Engineer: The site on large ribosomal subunit protein bL25 features a strand phenylalanine that faces our 92-residue helical minibinder.

The target sequence is MKSIAISGSPRENVGKRDAKELRYEGKVPAVLYGGDTQTHFAVSAADLKPVIYTPEVHFIDLEVAGVKSQAIIQDTQFHPVTDQLLHVDFLLLNESKPITMEIPVLLTGTSPGVKTGGKLVQKLRKLRVKGLPKDHLDNVEVSIETLEVGKSVKVSEITLPNLTITNAPEDTIVSVTTSRALRQAEQEAAASGKK

The starting binder is GLKERVEKTKQEVKDLGEEVKKSGGGAFMDMQFVFMFKMMLKELMKEAKEKKDKELIMRVMMLLKRIEMIKMELMPQMRRMRRMMRMMGMKH

Folding the sequences together gives this model.
Amino acid sequence: MKSIAISGSPRENVGKRDAKELRYEGKVPAVLYGGDTQTHFAVSAADLKPVIYTPEVHFIDLEVAGVKSQAIIQDTQFHPVTDQLLHVDFLLLNESKPITMEIPVLLTGTSPGVKTGGKLVQKLRKLRVKGLPKDHLDNVEVSIETLEVGKSVKVSEITLPNLTITNAPEDTIVSVTTSRALRQAEQEAAASGKK
Amino acid sequence: GLKERVEKTKQEVKDLGEEVKKSGGGAFMDMQFVFMFKMMLKELMKEAKEKKDKELIMRVMMLLKRIEMIKMELMPQMRRMRRMMRMMGMKH
């Protein structure tokens, strides 16, 4: 699992007035929970961009007031009109406690169905994966090397060591469907009497 | 080319919208995708306006509306997550 280091400054006053001042300074109020206590801190909005505006997953090597910990981003709060990032929630990681993360799907290889003019349709961009922090992956690789037109890869076909995919096993991850161009090419071949 | 990038982004936004509907929305990563696509669409809009291509400007504008609709579908799940965190975090 990839990690990114983020530093935060401790907050002594937690409230609306303090949050307004933080936003003026380009900082975002945050909380770290999942341990013995909750830690309230502020993080530069610029430091958060690489982990918020990306489909990639990261563990966060967090440092607040000299205290180091490892966490994941569990939730974010955005302003519904301006899309300003208002708050970030971090969940403290525990090596003995399973966590569920959404892990992006990485398609690998080249589909023979697409080479023949089929359309690649990705139905799931991510998978829900449960397991210990040490066992988690940056992405789930899904090969499309065997996908012909009319074929798909289902969740049940994916096996991960020490991890459980909690999506429905019958769900389609990716498929190759017929396209208008492919149907026209097949009709022209049939009309000429050849394959 | 600019037209090909707009068409690719259109397909990606469509696929995300269907995934959000199927899952019931509310996954943290779905919101990350929404904002990533919104940033990409804003860049495409800037390029389309520089080229004064009215058709592409309209296409990107419609995609921005569609991504906003997807965001609004995710809002209930995001509210539920905040409620759960309040219940868990406030107890400590």
């Amino acid at each position: 699992m990839k990690s990114i280091a983020i530093s935060g400054s401790p907050r002594e006053n937690v409230g609306k007035r303090d949050a307004k001042e933080l936003r003026y300074e380009g900082k975002v109020p945050a909380v770290l929970y999942g341990g013995d206590t909750q830690t309230h801190f502020a993080v530069s909005a610029a430091d958060l961009k690489p982990v918020i505006y990306t489909p990639e997953v990261h563990f966060i090597d967090l440092e607040v007031a000299g205290v180091k910990s490892q966490a994941i981003i569990q939730d974010t709060q955005f302003h519904p009109v301006t899309d300003q990032l208002l708050h970030v929630d971090f969940l403290l990681l525990n090596e003995s406690k399973p966590i569920t993360m959404e892990i992006p799907v990485l398609l690998t290889g080249t589909s023979p169905g697409v080479k023949t003019g089929g359309k690649l349709v990705q139905k799931l961009r991510k998978l829900r994966v449960k397991g210990l922090p040490k066992d988690h992956l940056d992405n789930v690789e899904v090969s499309i090397e065997t996908l012909e037109v009319g074929k798909s890869v289902k969740v049940s076909e994916i096996t991960l060591p020490n991890l459980t995919i909690t999506n429905a096993p019958e769900d389609t991850i990716v498929s190759v469907t017929t396209s208008r161009a492919l149907r026209q090419a097949e009709q022209e071949a049939a009309a000429s009497g050849k394959k | 080319g600019l037209k090909e990038r707009v068409e690719k982004t259109k397909q990606e936004v469509k696929d995300l919208g269907e995934e959000v509907k199927k899952s019931g929305g509310g996954a943290f990563m779905d919101m990350q995708f929404v904002f990533m696509f919104k940033m990409m669409l804003k860049e495409l809009m800037k390029e389309a306006k520089e080229k004064k291509d009215k058709e592409l400007i309209m296409r990107v504008m419609m995609l921005l509306k569609r991504i906003e609709m997807i965001k609004m579908e995710l809002m209930p799940q995001m509210r539920r997550m905040r409620r759960m965190m309040r219940m868990m975090g406030m107890k400590h």

How do they fit together?

Analyst: That phenylalanine is the target's F78, and it meets M31 and F35 on the binder's second helix. The first helix runs beside the target's basic R125 and K126, and the third reaches its P80 and D83. Every structure and outcome here comes from a computational model of the interface, without experimental confirmation. Each step mutates the parent sequence, meaning the best design so far, and is compared with it.

Engineer: What happens when the binder takes E19T, M29Y and M85R?

Analyst: It performs about the same in silico, so the parent sequence stays. T19 gives up a salt bridge to target K126 and a hydrogen bond to the R125 backbone. Y29 trades target I103 and P104 for V57, while R85 gains a salt bridge to target D75. Gains and losses may cancel.

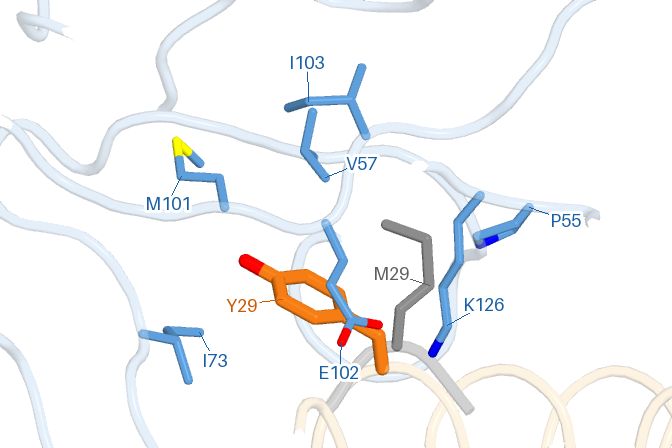
M29Y near target V57, E102 and K126, with the old side chain gray, the new one orange and target residues blue. These views use one predicted model apiece and draw its polar contacts as dashes; only those that persist from model to model count as bonds in the text.

Engineer: And F35Y alone, in the second helix?

Analyst: It is computed to be unfavorable and is dropped. F35 nestles against target Y53, F78 and D83, whereas the variant has no reliable placement. Tyrosine adds only a hydroxyl, so this spot probably lacks room for it or penalizes burying it.

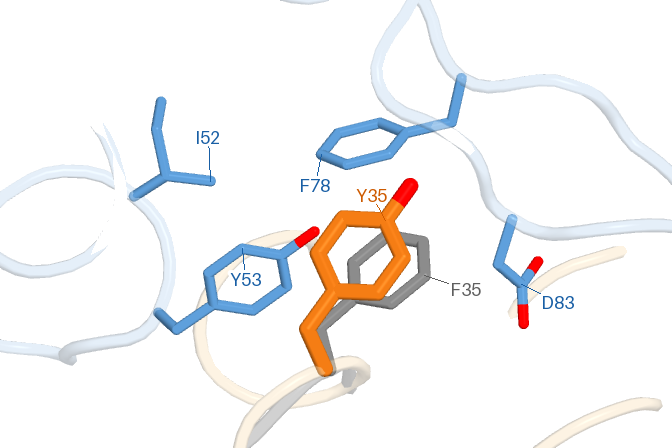
F35Y overlaid on the parent pose, among target I52, Y53, F78 and D83.

Engineer: What about M85R with M90Y?

Analyst: The pair strongly outperforms in silico and becomes the parent sequence. Both methionines only graze the target. R85, on the third helix, lies against target Q74 and pairs with the negative D75, while Y90 in the tail rests on target Y33. Either charge pairing or aromatic packing could contribute.

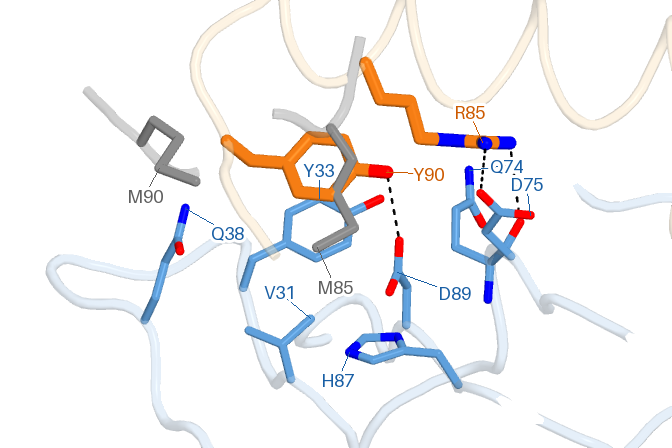
M85R and M90Y with target Y33, Q74 and D75.

Engineer: How do E19Y and F28L fare together?

Analyst: That variant is far less likely to bind, by the model, and is set aside. In the parent sequence, E19 bonds to target R125 and K126, and F28 touches target Q74. No dependable pose emerges, so the two effects cannot be separated.

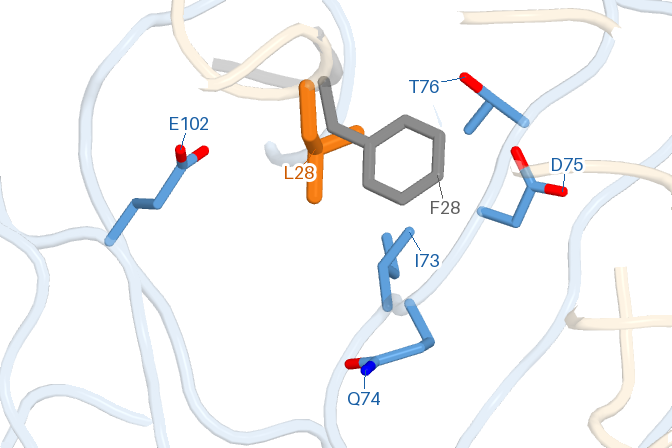
F28L overlaid on the parent pose, beside target I73, Q74 and T76.

Engineer: The next step pairs Q32F with H92T.

Analyst: It underperforms badly in silico and is not kept. Q32, on the second helix, hydrogen-bonds to the backbone of target V51 and T54. Phenylalanine still packs there, but its ring cannot supply those bonds. Binder position 92 has no lasting contact either way, making the lost bonds the likelier cause.

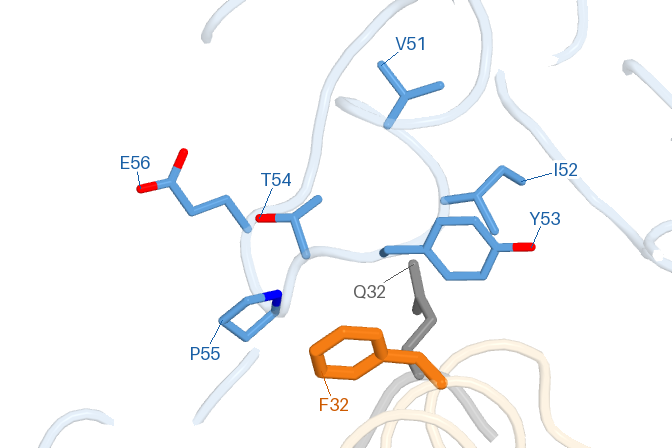
Q32F against the target stretch from V51 to E56.

Engineer: What do G25K, Y90M and K91P do?

Analyst: They are computed to be favorable, and all three loop mutations enter the parent sequence. Their own contacts do not explain it: K25 approaches the similarly charged target R128, M90 loses target Y33, and P91 merely brushes that ring. Elsewhere, binder F28 gains target I52 and binder D15 gains packing with target Q122, so the benefit may be indirect.

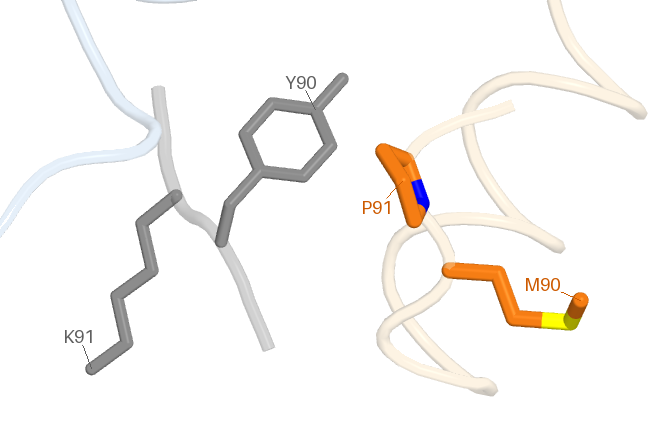
K91P and Y90M, with the old binder overlaid on the new pose.

Engineer: And M31V with F33D, both in the second helix?

Analyst: The combination is computed to be highly unfavorable and is discarded. M31 covers target F78, and F33 lies against target P55 and R125. The variant cannot be placed with confidence, but a shorter side chain and a small acid plausibly strip away that nonpolar packing.

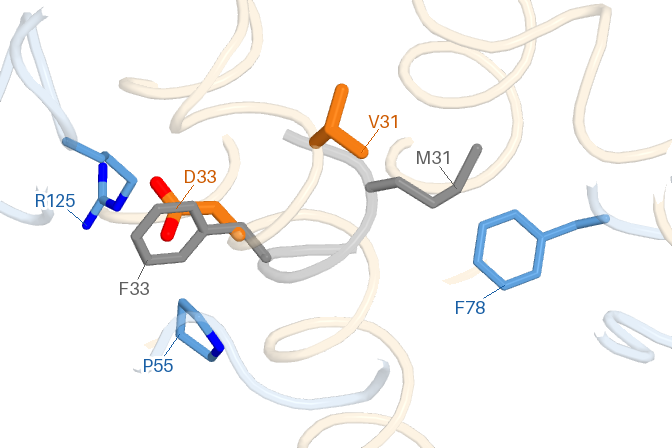
F33D and M31V overlaid on the parent pose, with target P55, F78 and R125.

Engineer: How about D15S, M29V and D30T?

Analyst: Binding is much less likely, by the model, so none is retained. In the parent sequence, D15 bonds to the target's Q122 backbone, M29 spans its E102, P104 and K126, and D30 pairs with that lysine. Losing two acids and methionine's reach could all matter, though there is no trustworthy pose to check.

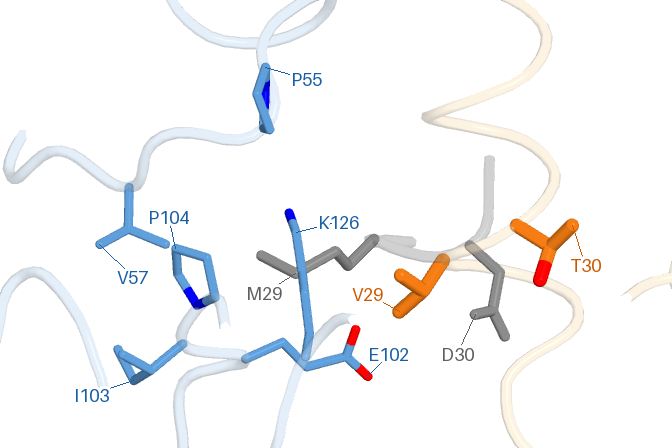
M29V and D30T near target E102, P104 and K126.

Engineer: What comes of D15Q, F35Y and R82L?

Analyst: They underperform by a wide margin in silico and are dropped, with no settled pose. Leucine cannot reproduce R82's salt bridge to target D75 or its hydrogen bond to the target's T76 backbone. F35Y is already unfavorable alone, however, and D15Q alters another hydrogen-bonding residue, so each share is unclear.

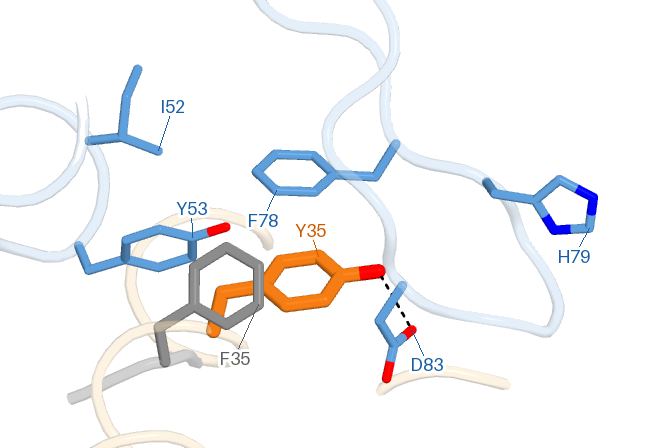
F35Y with target Y53, F78, H79 and D83.

Engineer: And E19N with R82T?

Analyst: This step is computed to be strongly unfavorable, and the parent sequence stands. It removes the charges that pair with target K126 and D75, on separate parts of the site. The variant's placement is uncertain, and either loss could be responsible.

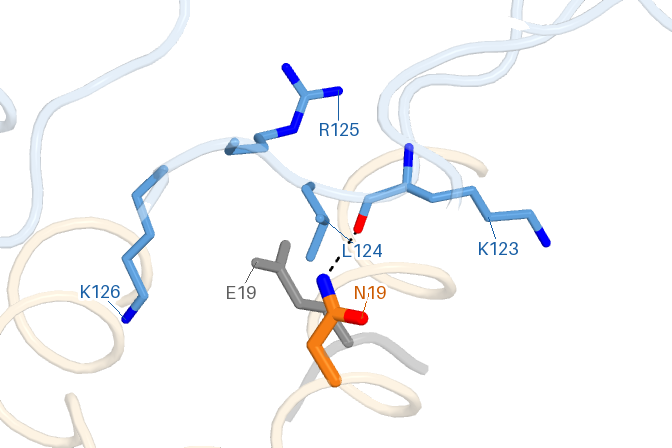
E19N beside target K123, L124, R125 and K126.

Engineer: What does E19Y do by itself?

Analyst: It makes binding far less likely, by the model, and is rejected. Tyrosine still touches target L124 and finds a hydrogen bond to target E102, but forfeits the K126 salt bridge and R125 backbone bond. Binder D15 also lets go of target Q122. Since the smaller threonine is tolerated in the first step's combination, the ring's bulk may compound the lost bonds.

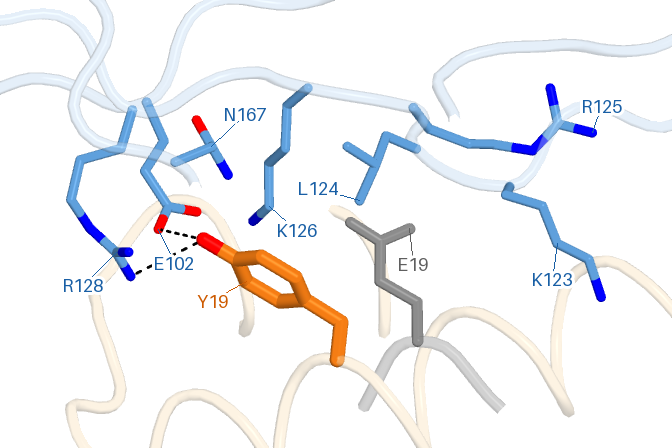
E19Y among target E102, L124, R125 and K126.

Engineer: What about A27S, in the loop before the second helix?

Analyst: It outperforms in silico and joins the parent sequence. Alanine hardly reaches target E102, whereas serine hydrogen-bonds to it. Binder Q32 also adds a bond to the target's E56 backbone. A small hydroxyl seems well suited to the neighboring acid and may help seat the helix.

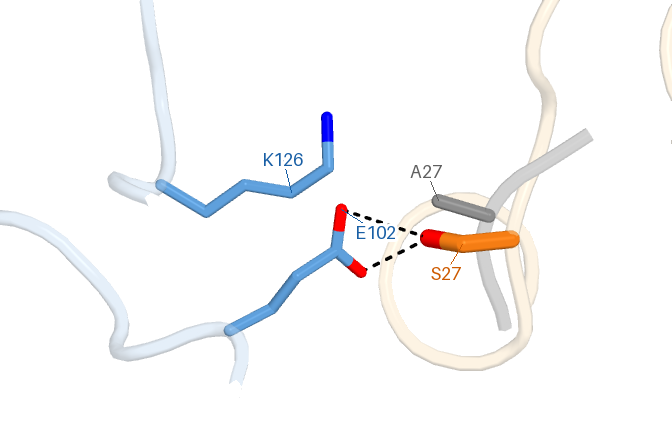
A27S with target E102 and K126.

Engineer: And Q32K?

Analyst: It is computed to be roughly neutral, so glutamine stays. Lysine keeps the hydrogen bonds to the backbone of target V51, T54 and E56, along with the packing against T54 and P55. This suggests the position needs a long hydrogen-bond donor, charged or not.

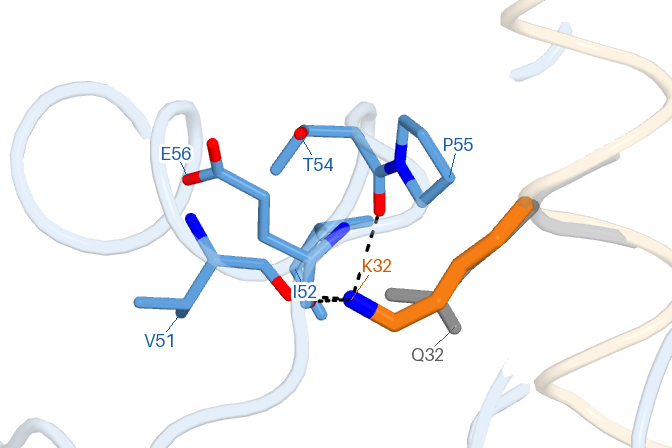
Q32K beside target V51, T54, P55 and E56.

Engineer: How does L16V with M29Y compare?

Analyst: It underperforms sharply in silico and is not carried forward. V16 makes fuller contact with target R125, while Y29 again exchanges target P104 for V57. Binder D15 loses target V121, and binder Q32 loses target P55. The ring may unsettle its neighbors, but M29Y also appears in a neutral combination, so it cannot take the blame alone.

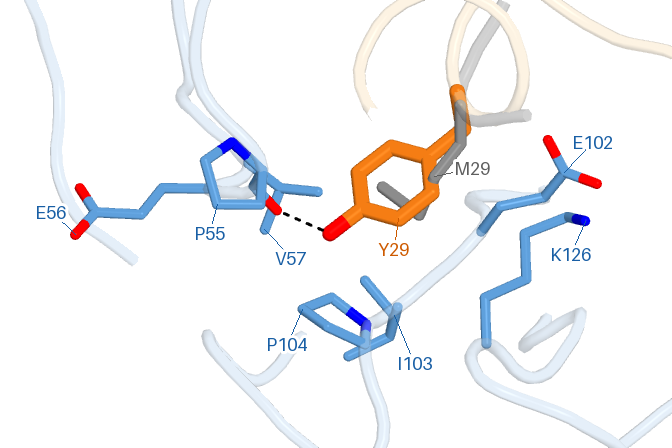
M29Y near target V57, E102, P104 and K126.

Engineer: What follows from F37N, E68D and M78Y?

Analyst: The variant is less likely to bind, by the model, and the parent sequence holds. N37 loses phenylalanine's packing against target R125, and D68 loses a faint touch on target P80. The binder's Y78 gains hydrogen bonds to target T76 and packing with target F78. Those additions apparently fail to offset the losses, or carry a cost of their own.

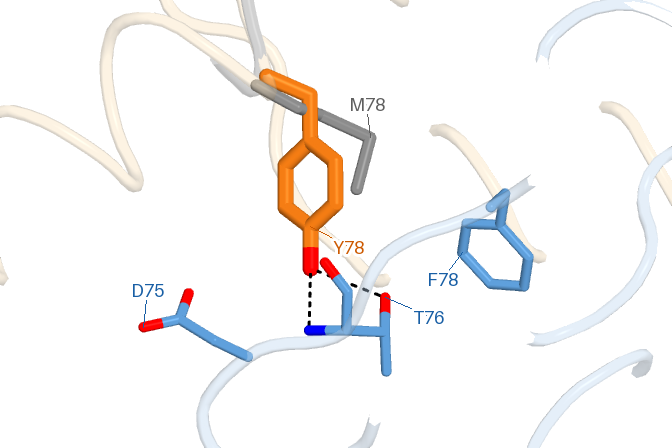
Binder M78Y with target D75, T76 and F78.

Engineer: And S27D, Q32L and M75F together?

Analyst: They are computed to be very unfavorable and are left out. D27 pairs with target K126 but puts a negative charge beside target E102, where serine has a hydrogen bond. L32 loses the backbone bonds, while binder F75 keeps methionine's partners, target F78 and P80. The first two mutations are therefore the likelier causes.

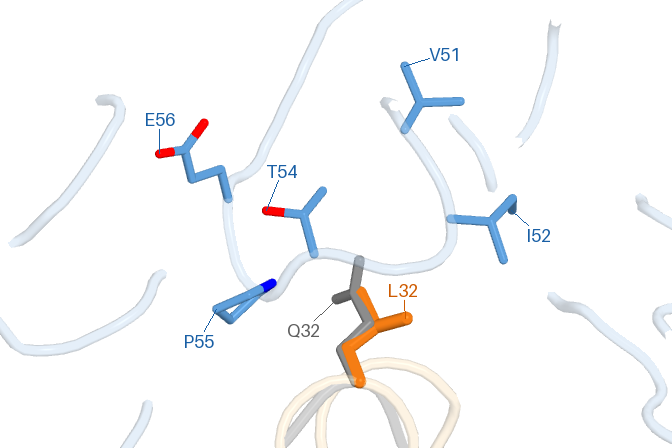
Q32L near target V51, I52 and T54.

Engineer: What about F28L with R85K?

Analyst: The pair is about level in silico, leaving the parent sequence unchanged. L28 keeps target T76 and swaps I52 and I73 for F78. K85 loses the salt bridge to target D75, so that bridge may be dispensable here, or leucine may compensate.

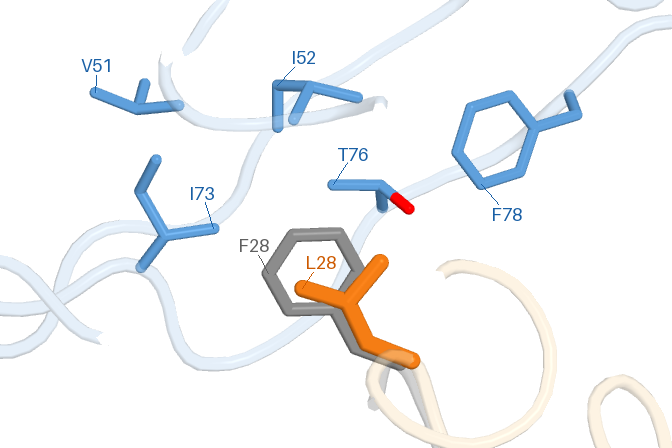
F28L among target I52, I73, T76 and F78.

Engineer: Which design ranks highest overall?

Analyst: The one carrying G25K, A27S, M85R and K91P, which is far more likely to bind than the start, by the model.

Its sequence is GLKERVEKTKQEVKDLGEEVKKSGKGSFMDMQFVFMFKMMLKELMKEAKEKKDKELIMRVMMLLKRIEMIKMELMPQMRRMRRMRRMMGMPH

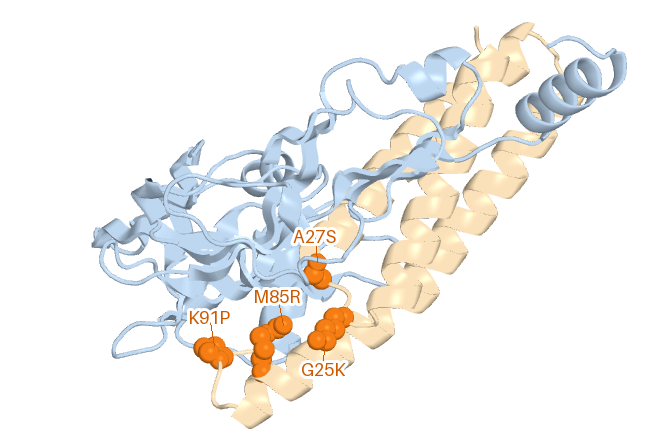
The whole final complex, with the target pale blue, the binder pale orange and side chains that differ from the start as orange spheres.

Engineer: So what does this target want from a binder?

Analyst: The predictions favor a nonpolar center with polar anchors around it. Binder M31, F35 and M75 cover target F78, binder F33 and F37 lie along target R125, and binder M29 reaches target P104. Within that group, only the preference for phenylalanine over tyrosine at 35 is isolated by a single mutation. Binder position 32 appears to need a long donor, glutamine or lysine, for the target backbone, and position 27 favors serine beside target E102.

The favored charges complement the target's: binder E19 and D30 face its K126, and binder R82 and R85 face its D75, although position 85 shows some latitude. The clearest things to avoid are tyrosine at binder positions 19 and 35. Combined mutations also argue against a nonpolar residue at 32, an acid at 27 or 33, and shorter, uncharged replacements at 30 or 82.